# Mutations in a minibinder against a Corynebacterium protein-tyrosine-phosphatase

The target is a protein-tyrosine-phosphatase from Corynebacterium.

Target sequence: MTVINNIRKDLYSRFAYSIDTEAIDQVLDAALEEHSERAIVQDFVPVLAERDAYNELTLYAAPALHIEFANRSNRAMARAAAALARDLTGRRVTATVAPTHPENSTDEKVEWVMDERGLNAPVDEREHRTMRTPDLVIYLGADEAHDRAGRNASTIDVPDTDGMTVEQVRDVIDALTEKLSATLQKHDIAAESATLPA

Starting binder sequence: MDVIDVLKEYGLVEYEEYRSPYMIGVFIDSKGRRYVLLGGKIYILEYDPNKEYSENKLLKKIDYSPEALRKYLNQ

Predicted complex (target, then binder):
């Protein structure tokens, strides 16, 4: 439809986890009106209003939630959980993976299932460099040592996928998705609606 | 040959500023004029740094094409 409608949707995607959409609208509409009143070249108004609304909303928004996933025996599963968390929250969480030994870094079946679902991204290396303590550490499996620094901790029981068929791994990933969604809701992460099916 | 390649060929320097999917670059010529890449067009402004882009004098609005840009720059 219009550039302004796309800007509004972009601002919702960015800030609705923290700021009511009515408040987002008020900030954007005020910026649009202010720029339109002064503009000689109206074509610039939407982009300038977006800039101003984005800057103002950034001052009000809570920081994005940082979740670290720990699975020392299967790093591919931890990567899968991180990708699912980003998808379930509309990419508004920072999802990182705890360090693991290199020999535990791959699981071809888990990676294959994630690829077929279009959730093939390894965690961005820059996200691993964050210096702040995670808001939540999710331990994937009952025997994970709870030794990560984090403000809160949770456990999701994930079975050992060694010896499983691809179909069984799909079931594990489906169960993980449900358990992760429930865990995110328990910690009051409100952005699940942004993960509606494409 | 891309519009950005032509701008650089003619000595224009990219100016870092707020970016969006709709405003993908701002370039500055030797006279301080701003070439703003917005919405599939190139807006050429007689730029006053004390004013918003929308408040500056528009010298020319041309299509986002290397040919249109070269034609303007060769005048």
């Amino acid at each position: 439809m219009t550039v302004i409608n796309n800007i509004r949707k972009d601002l919702y995607s960015r800030f609705a986890y923290s700021i009511d959409t009515e408040a987002i609208d008020q900030v954007l509409d005020a910026a649009l009106e202010e720029h339109s009143e002064r503009a000689i070249v109206q074509d610039f108004v939407p982009v300038l209003a977006e800039r101003d609304a984005y800057n103002e909303l950034t001052l009000y928004a809570a920081p994005a939630l940082h979740i670290e996933f720990a699975n020392r025996s299967n790093r591919a599963m931890a990567r899968a959980a991180a990708a699912l968390a980003r998808d379930l929250t509309g990419r508004r969480v920072t999802a990182t993976v705890a360090p693991t030994h290199p020999e535990n870094s791959t699981d071809e079946k888990v990676e294959w299932v994630m690829d077929e679902r279009g959730l093939n991204a390894p965690v961005d290396e820059r996200e691993h460099r964050t210096m702040r303590t995670p808001d939540l550490v999710i331990y994937l499996g009952a025997d994970e040592a709870h030794d990560r620094a984090g403000r809160n901790a949770s456990t999701i029981d994930v079975p050992d996928t060694d010896g499983m068929t691809v179909e069984q791994v799909r079931d594990v990933i489906d169960a993980l998705t449900e358990k992760l969604s429930a865990t995110l809701q328990k910690h009051d992460i409100a952005a699940e609606s942004a993960t509606l099916p494409a | 040959m891309d519009v950005i390649d032509v701008l650089k060929e003619y000595g224009l320097v990219e100016y870092e500023e707020y970016r969006s999917p709709y405003m993908i670059g701002v370039f500055i010529d030797s006279k301080g004029r701003r070439y703003v890449l917005l919405g599939g067009k190139i807006y050429i402004l007689e730029y006053d740094p004390n004013k918003e882009y929308s408040e500056n004098k528009l010298l020319k609005k041309i299509d986002y094409s290397p040919e249109a840009l070269r034609k303007y720059l060769n005048q």

All structures and effects on binding described here are computed rather than measured.

## L45K+E52K+S54R

Predicted binding strength for the L45K+E52K+S54R design is lower than for the starting binder, which remains the working design. Before mutation, binder Leu45 rests on target Phe44, binder Glu52 forms a salt bridge with target Arg51, and binder Ser54 makes backbone hydrogen bonds with target Ile40 and Val41. The mutant cannot be placed reliably on the target, but its added positive charge probably suits neither the aromatic ring nor the arginine.

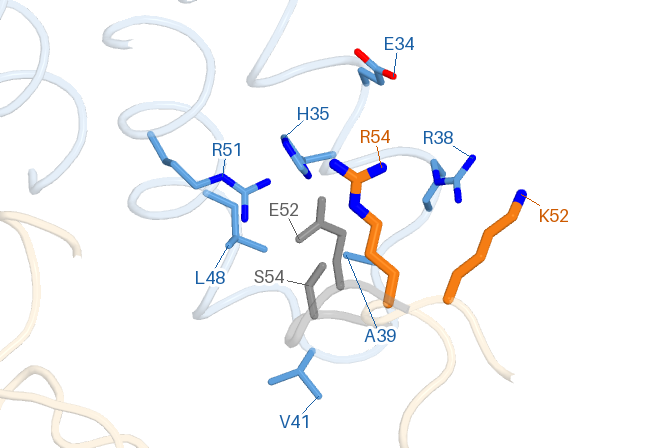
Overlay of S54R and E52K near target Ala39 and Arg51, with old side chains gray, new ones orange and target residues blue. The close-ups each come from a single predicted structure, whose polar contacts are dashed; some don't hold up in repeat predictions, and the text doesn't count them.

## E52Y+E55N

E52Y+E55N is a predicted setback. Binder Glu52 and Glu55 pair with target Arg51 and Arg38, respectively. Tyrosine and asparagine can form hydrogen bonds but carry no charge, so the loss of these salt bridges is a likely cause.

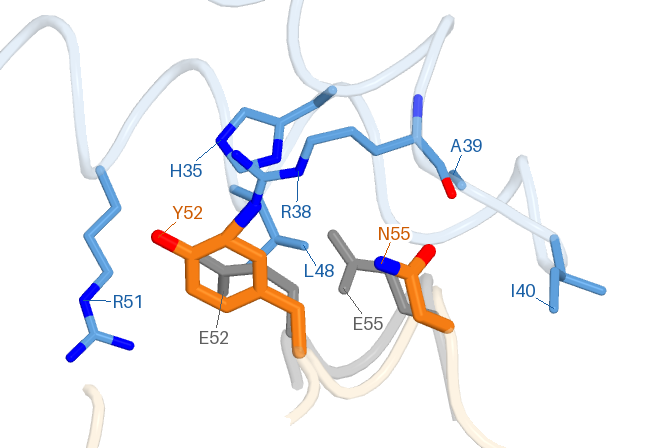
E52Y and E55N near target His35, Arg38 and Arg51.

## M23F+L38F

With M23F+L38F swapped in, the binder is expected to bind more strongly, and it becomes the working design. Binder position 23 moves its contact from target Val47 to Phe44, while binder Phe38 keeps the leucine's contacts with target Phe44 and Val47 but leaves Asp43. Elsewhere, binder Ser54 gains contact with target Phe44, and binder Tyr18 and Tyr22 lose target Arg51 and Ile7, respectively. Aromatic rings may cover this hydrophobic patch better, although neither mutation is tested alone.

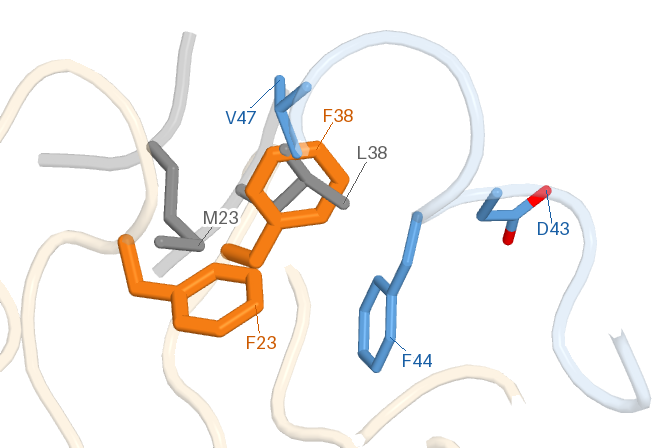
M23F and L38F with target Asp43, Phe44 and Val47.

## Y18F+Y22R+E55P

Per the model, Y18F+Y22R+E55P impairs recognition of the target. In the working design, binder Tyr18 has no stable contact, Tyr22 lies against target Val47 and Arg51, and binder Glu55 against target Arg38. An arginine at binder position 22 could repel target Arg51, while proline removes an acidic group and may distort its loop.

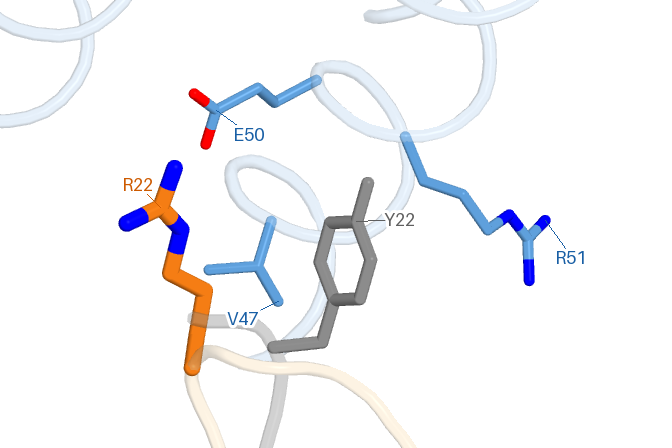
Overlay of Y22R near target Val47, Glu50 and Arg51.

## Y22N+S30I

The computed effect of Y22N+S30I is to improve binding, and both mutations are carried forward. The binder shifts on the target, and its Asn22 hydrogen-bonds to target Asp10 and Glu50 in place of the tyrosine's packing against Val47 and Arg51. Binder Tyr18 now meets target Val47 and hydrogen-bonds to Glu50, while binder Tyr53 loses its hold on target Phe44.

An amide is a suitable hydrogen-bond donor for these carboxylates and may explain the gain. Binder position 30 has no stable contact before or after, but an indirect contribution from isoleucine cannot be excluded.

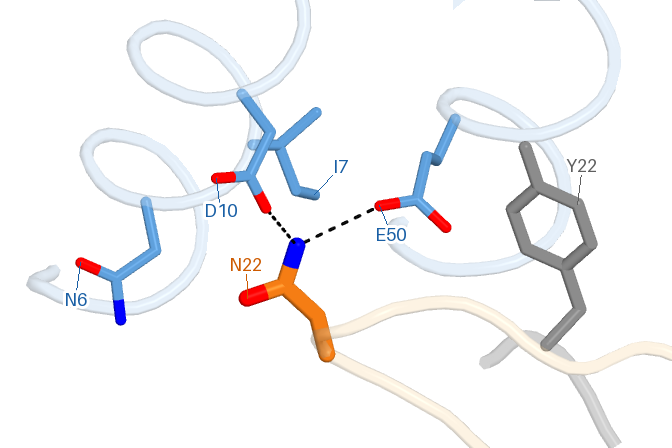
Overlay of Y22N with target Asn6, Ile7, Asp10 and Glu50.

## N22L+Y53E

The binder carrying N22L+Y53E falls far below the working design in predicted binding. Leucine cannot reproduce the hydrogen bonds from binder Asn22 to target Asp10 and Glu50. Binder Tyr53 only grazes target Phe44, but glutamate could bring an unfavorable charge toward that ring.

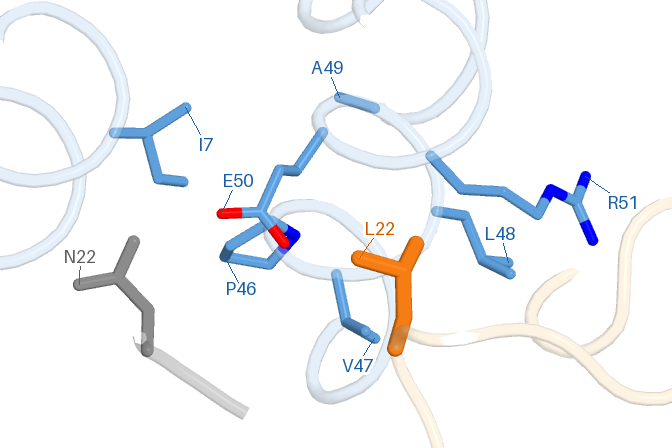
Overlay of N22L near target Ile7, Val47 and Glu50.

## S20N+N22M+F23I

Modelled affinity for S20N+N22M+F23I is much lower than for the working design. There, binder Ser20 and Asn22 both hydrogen-bond to target Glu50, and binder Phe23 now sits among target Val3, Ile7, Pro46, Val47 and Glu50. The mutations probably disturb the polar network and also leave this largely nonpolar site less well filled.

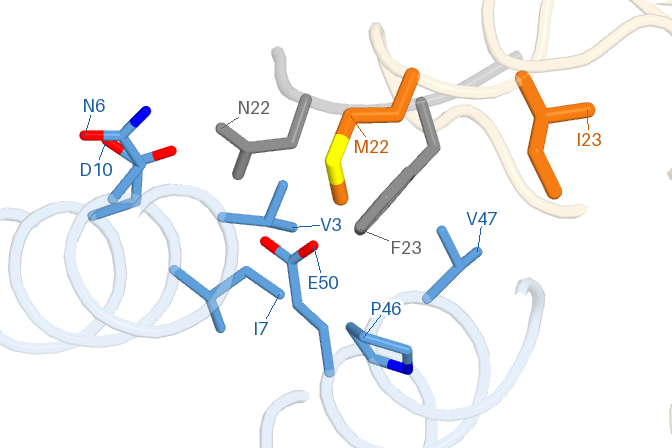
F23I and N22M with target Ile7, Asp10, Val47 and Glu50.

## E52R+N56Y

E52R+N56Y amounts to a large setback in the predictions. Binder Glu52 touches target Leu48 and pairs with Arg51, so arginine would turn an attraction into a repulsion. Binder Asn56 only brushes target Ile40 and Val41, and its contacts say little about the tyrosine's effect.

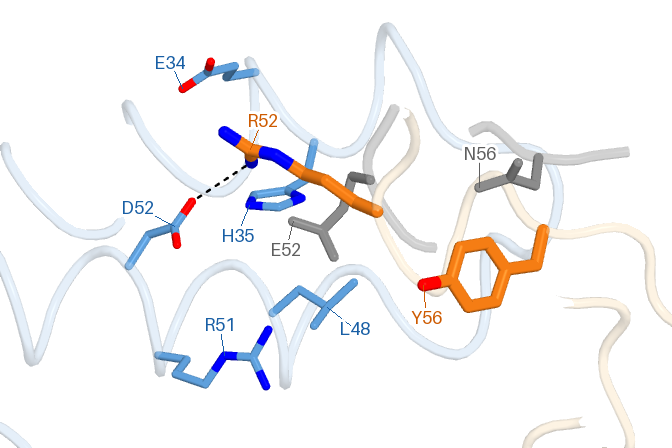
E52R and N56Y, with target His35, Leu48 and Arg51 in view.

## F38W+E52M+N56W

Introducing F38W+E52M+N56W gives a binder that is predicted to be much weaker. Tryptophan may be too large for the place binder Phe38 occupies against target Phe44 and Val47. Methionine at binder position 52 also gives up the salt bridge to target Arg51, and binder Trp56 adds bulk at the edge of the interface.

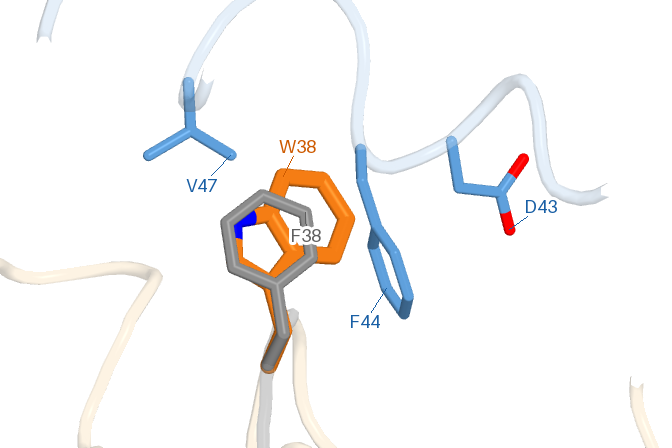
Overlay of F38W beside target Asp43, Phe44 and Val47.

## F23V+E55Y

According to the model, F23V+E55Y severely impairs recognition. Valine is hydrophobic but probably too short to span the surface that binder Phe23 covers, from target Val3 and Ile7 across to Pro46 and Val47. Replacing binder Glu55 also removes the charge that pairs with target Arg38.

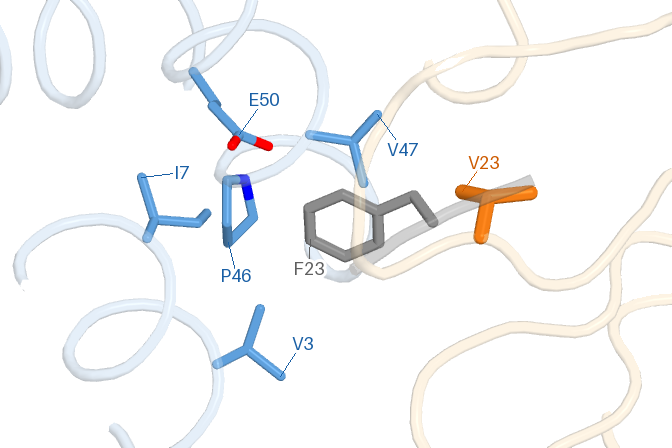
F23V with target Val3, Ile7, Pro46, Val47 and Glu50.

## Y43N+E55D

Relative to the working design, Y43N+E55D greatly reduces computed binding. Binder Tyr43 lies across target Val41, Asp43 and Phe44 and hydrogen-bonds to that aspartate, a combination the small asparagine is unlikely to reproduce. Aspartate at binder position 55 keeps the charge but may reach target Arg38 less easily.

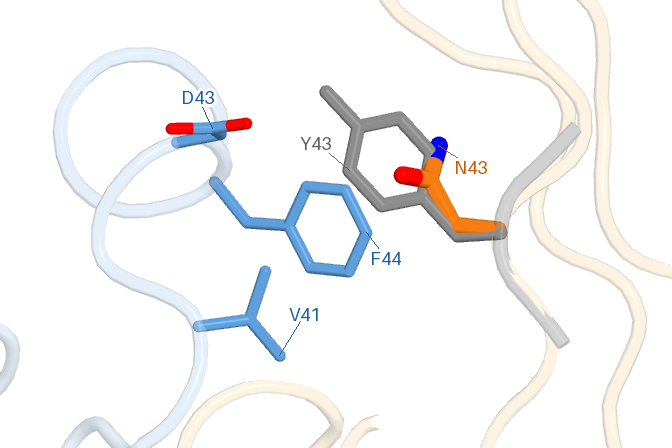
Overlay of Y43N with target Val41, Asp43 and Phe44.

## F38Y+Y43L

The design carrying F38Y+Y43L is predicted to underperform the working design by a wide margin. At binder position 38, tyrosine adds a hydroxyl to a ring facing the nonpolar target residues Phe44 and Val47. At binder position 43, leucine removes both the ring and the hydroxyl that can bond to target Asp43. Either change could mismatch the local polarity.

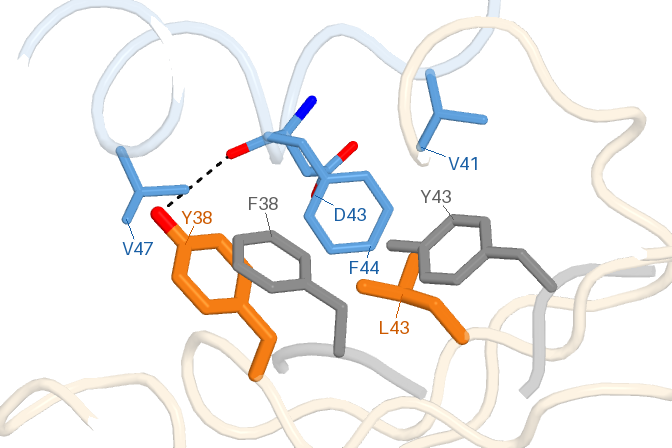
Y43L and F38Y with target Val41, Asp43, Phe44 and Val47.

## F38W+K61H

Expected binding strength for F38W+K61H is far below that of the working design. Binder Lys61 forms a salt bridge with target Asp43 that the shorter, mostly neutral histidine is unlikely to keep. Tryptophan may again crowd target Phe44 and Val47, although its effect is not isolated.

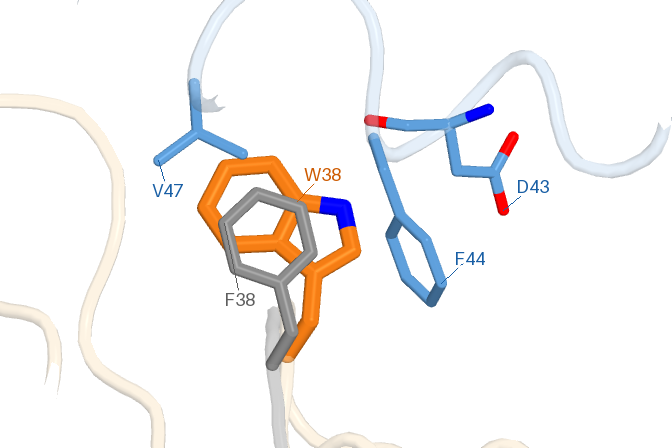
F38W in overlay against target Asp43, Phe44 and Val47.

## E52G+E55D

The prediction for E52G+E55D is a major setback. Glycine removes the binder side chain that touches target Leu48 and pairs with Arg51, and it may loosen the loop. Shortening binder Glu55 could weaken the same loop's salt bridge to target Arg38.

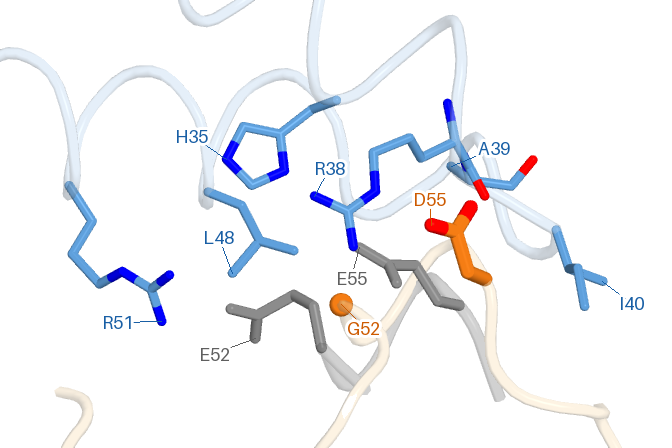
Overlay of E52G and E55D near target Arg38, Leu48 and Arg51.

## F23A+E52P+E55K

With F23A+E52P+E55K in place, the binder ends up much weaker in the model. Alanine strips away the binder ring that rests among target Val3, Ile7, Pro46 and Val47. Proline cannot form the salt bridge to target Arg51, and lysine would face target Arg38 with a like charge. Any of these could account for the drop.

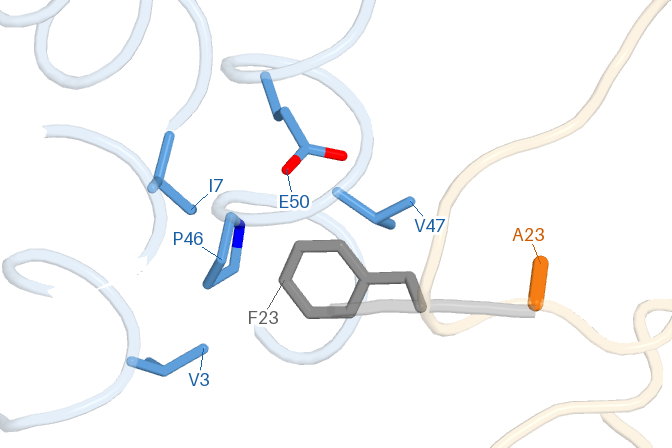
Overlay of F23A with target Val3, Ile7, Pro46 and Val47.

## P21Y+E52W+S54I

The model indicates that P21Y+E52W+S54I strongly impairs recognition. Binder Pro21 touches target Asp10, and binder Ser54 sits against target Ala39 and Phe44 while pairing with the backbone of Ile40 and Val41. Larger side chains may not fit these close approaches, and tryptophan forfeits the salt bridge to target Arg51.

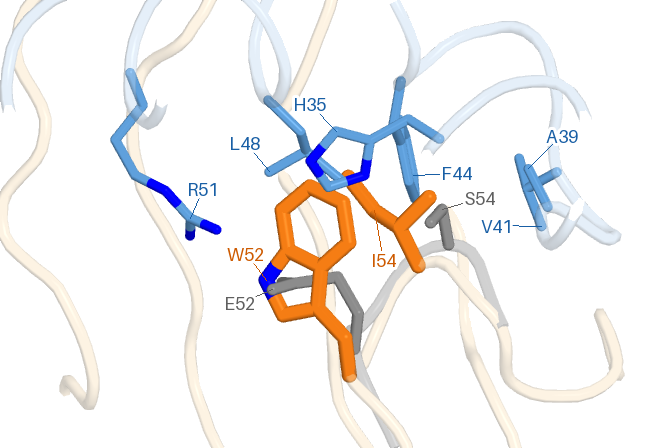
Overlay of S54I and E52W near target Ala39, Phe44 and Arg51.

## R33K+Y35F+N56R

The effect of R33K+Y35F+N56R on predicted binding is a large improvement, and all three mutations enter the working design. Binder positions 33 and 35 have no stable target contact before or after, and Arg56, like the asparagine it replaces, only skims target Ile40 and Val41.

The binder does shift, bringing its Tyr53 against target Phe44 and Leu48, while binder Tyr18 and Phe27 lose their packing with target Glu50 and Leu48, respectively. The mutated residues' own contacts do not explain the gain, which may arise indirectly from how the binder is seated.

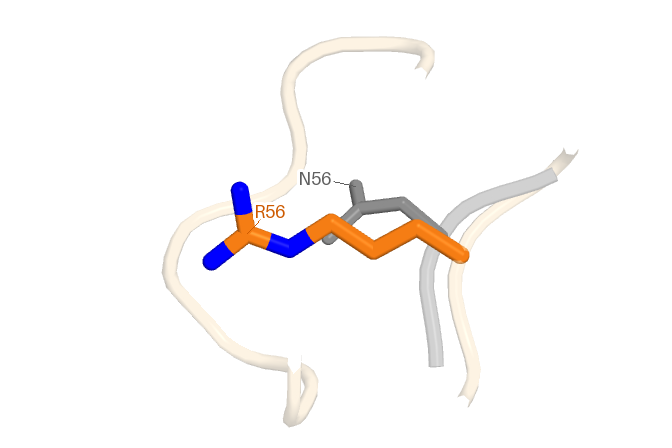
Overlay of N56R, with no target residue near enough to be drawn.

## Y15E+E17N+L45V

The binder carrying Y15E+E17N+L45V falls far short of the working design in modelled binding. Binder Tyr15 hydrogen-bonds to target Arg75 and rests on Pro102, and binder Glu17 forms salt bridges with target Arg75 and Arg79. A new glutamate at binder position 15 apparently does not make up for removing that ring and charge. Binder Leu45 has only marginal contact with target Val41 and Phe44, so valine's part is unclear.

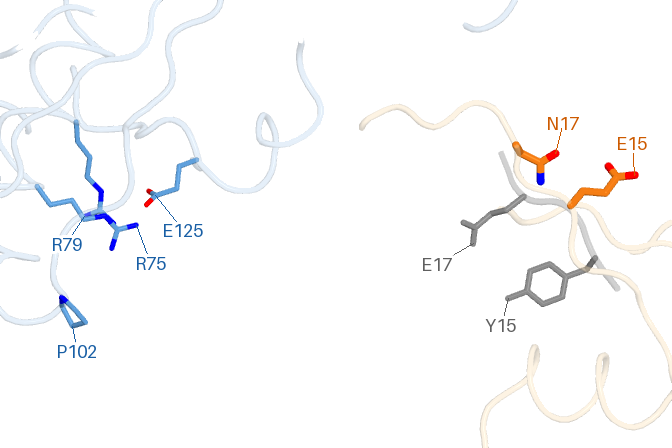
E17N and Y15E with target Arg75, Arg79, Pro102 and Glu125.

## The final design and what the predictions favor

The best design combines M23F+L38F, Y22N+S30I and R33K+Y35F+N56R. It is predicted to bind far better than the starting binder, and its interface is modelled with confidence.

Final sequence: MDVIDVLKEYGLVEYEEYRSPNFIGVFIDIKGKRFVLFGGKIYILEYDPNKEYSERKLLKKIDYSPEALRKYLNQ

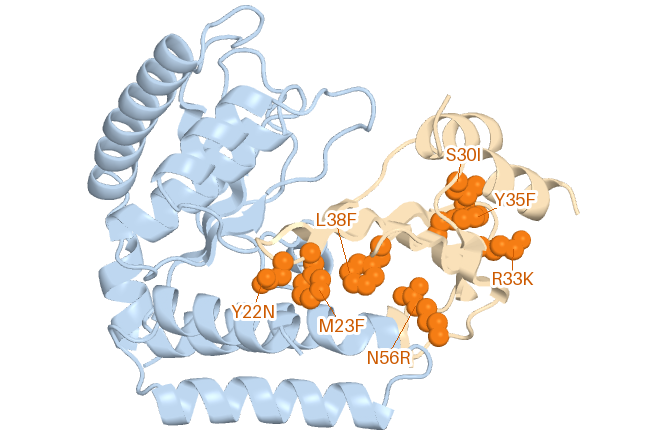
The final complex, with the target pale blue, the binder pale orange and side chains that differ from the start as orange spheres.

Because every design changes several residues, the preferences at single positions are inferences. The predictions favor aromatic coverage of the target's hydrophobic surface. Binder Phe23 spans target Ile7, Pro46 and Val47, binder Phe38 covers target Phe44 and Val47, and binder Tyr43 and Tyr53 also meet target Phe44. Beside this patch, the target acids Asp10 and Glu50 appear to suit hydrogen-bond donors, supplied by binder Asn22 for both and by binder Tyr18 and Ser20 for the glutamate.

Around these contacts, the predictions favor complementary charge. Binder Glu52, Glu55 and Lys61 pair with target Arg51, Arg38 and Asp43, respectively, while binder Tyr15, Glu16 and Glu17 engage the region of target Arg75, Arg79 and Arg129. A small residue at binder position 54 may help preserve backbone pairing with target Ile40 and Val41.

The predictions disfavor designs that shrink binder Phe23, enlarge Phe38, remove the Tyr43 ring, make position 22 hydrophobic, or neutralize or reverse the charges that form salt bridges.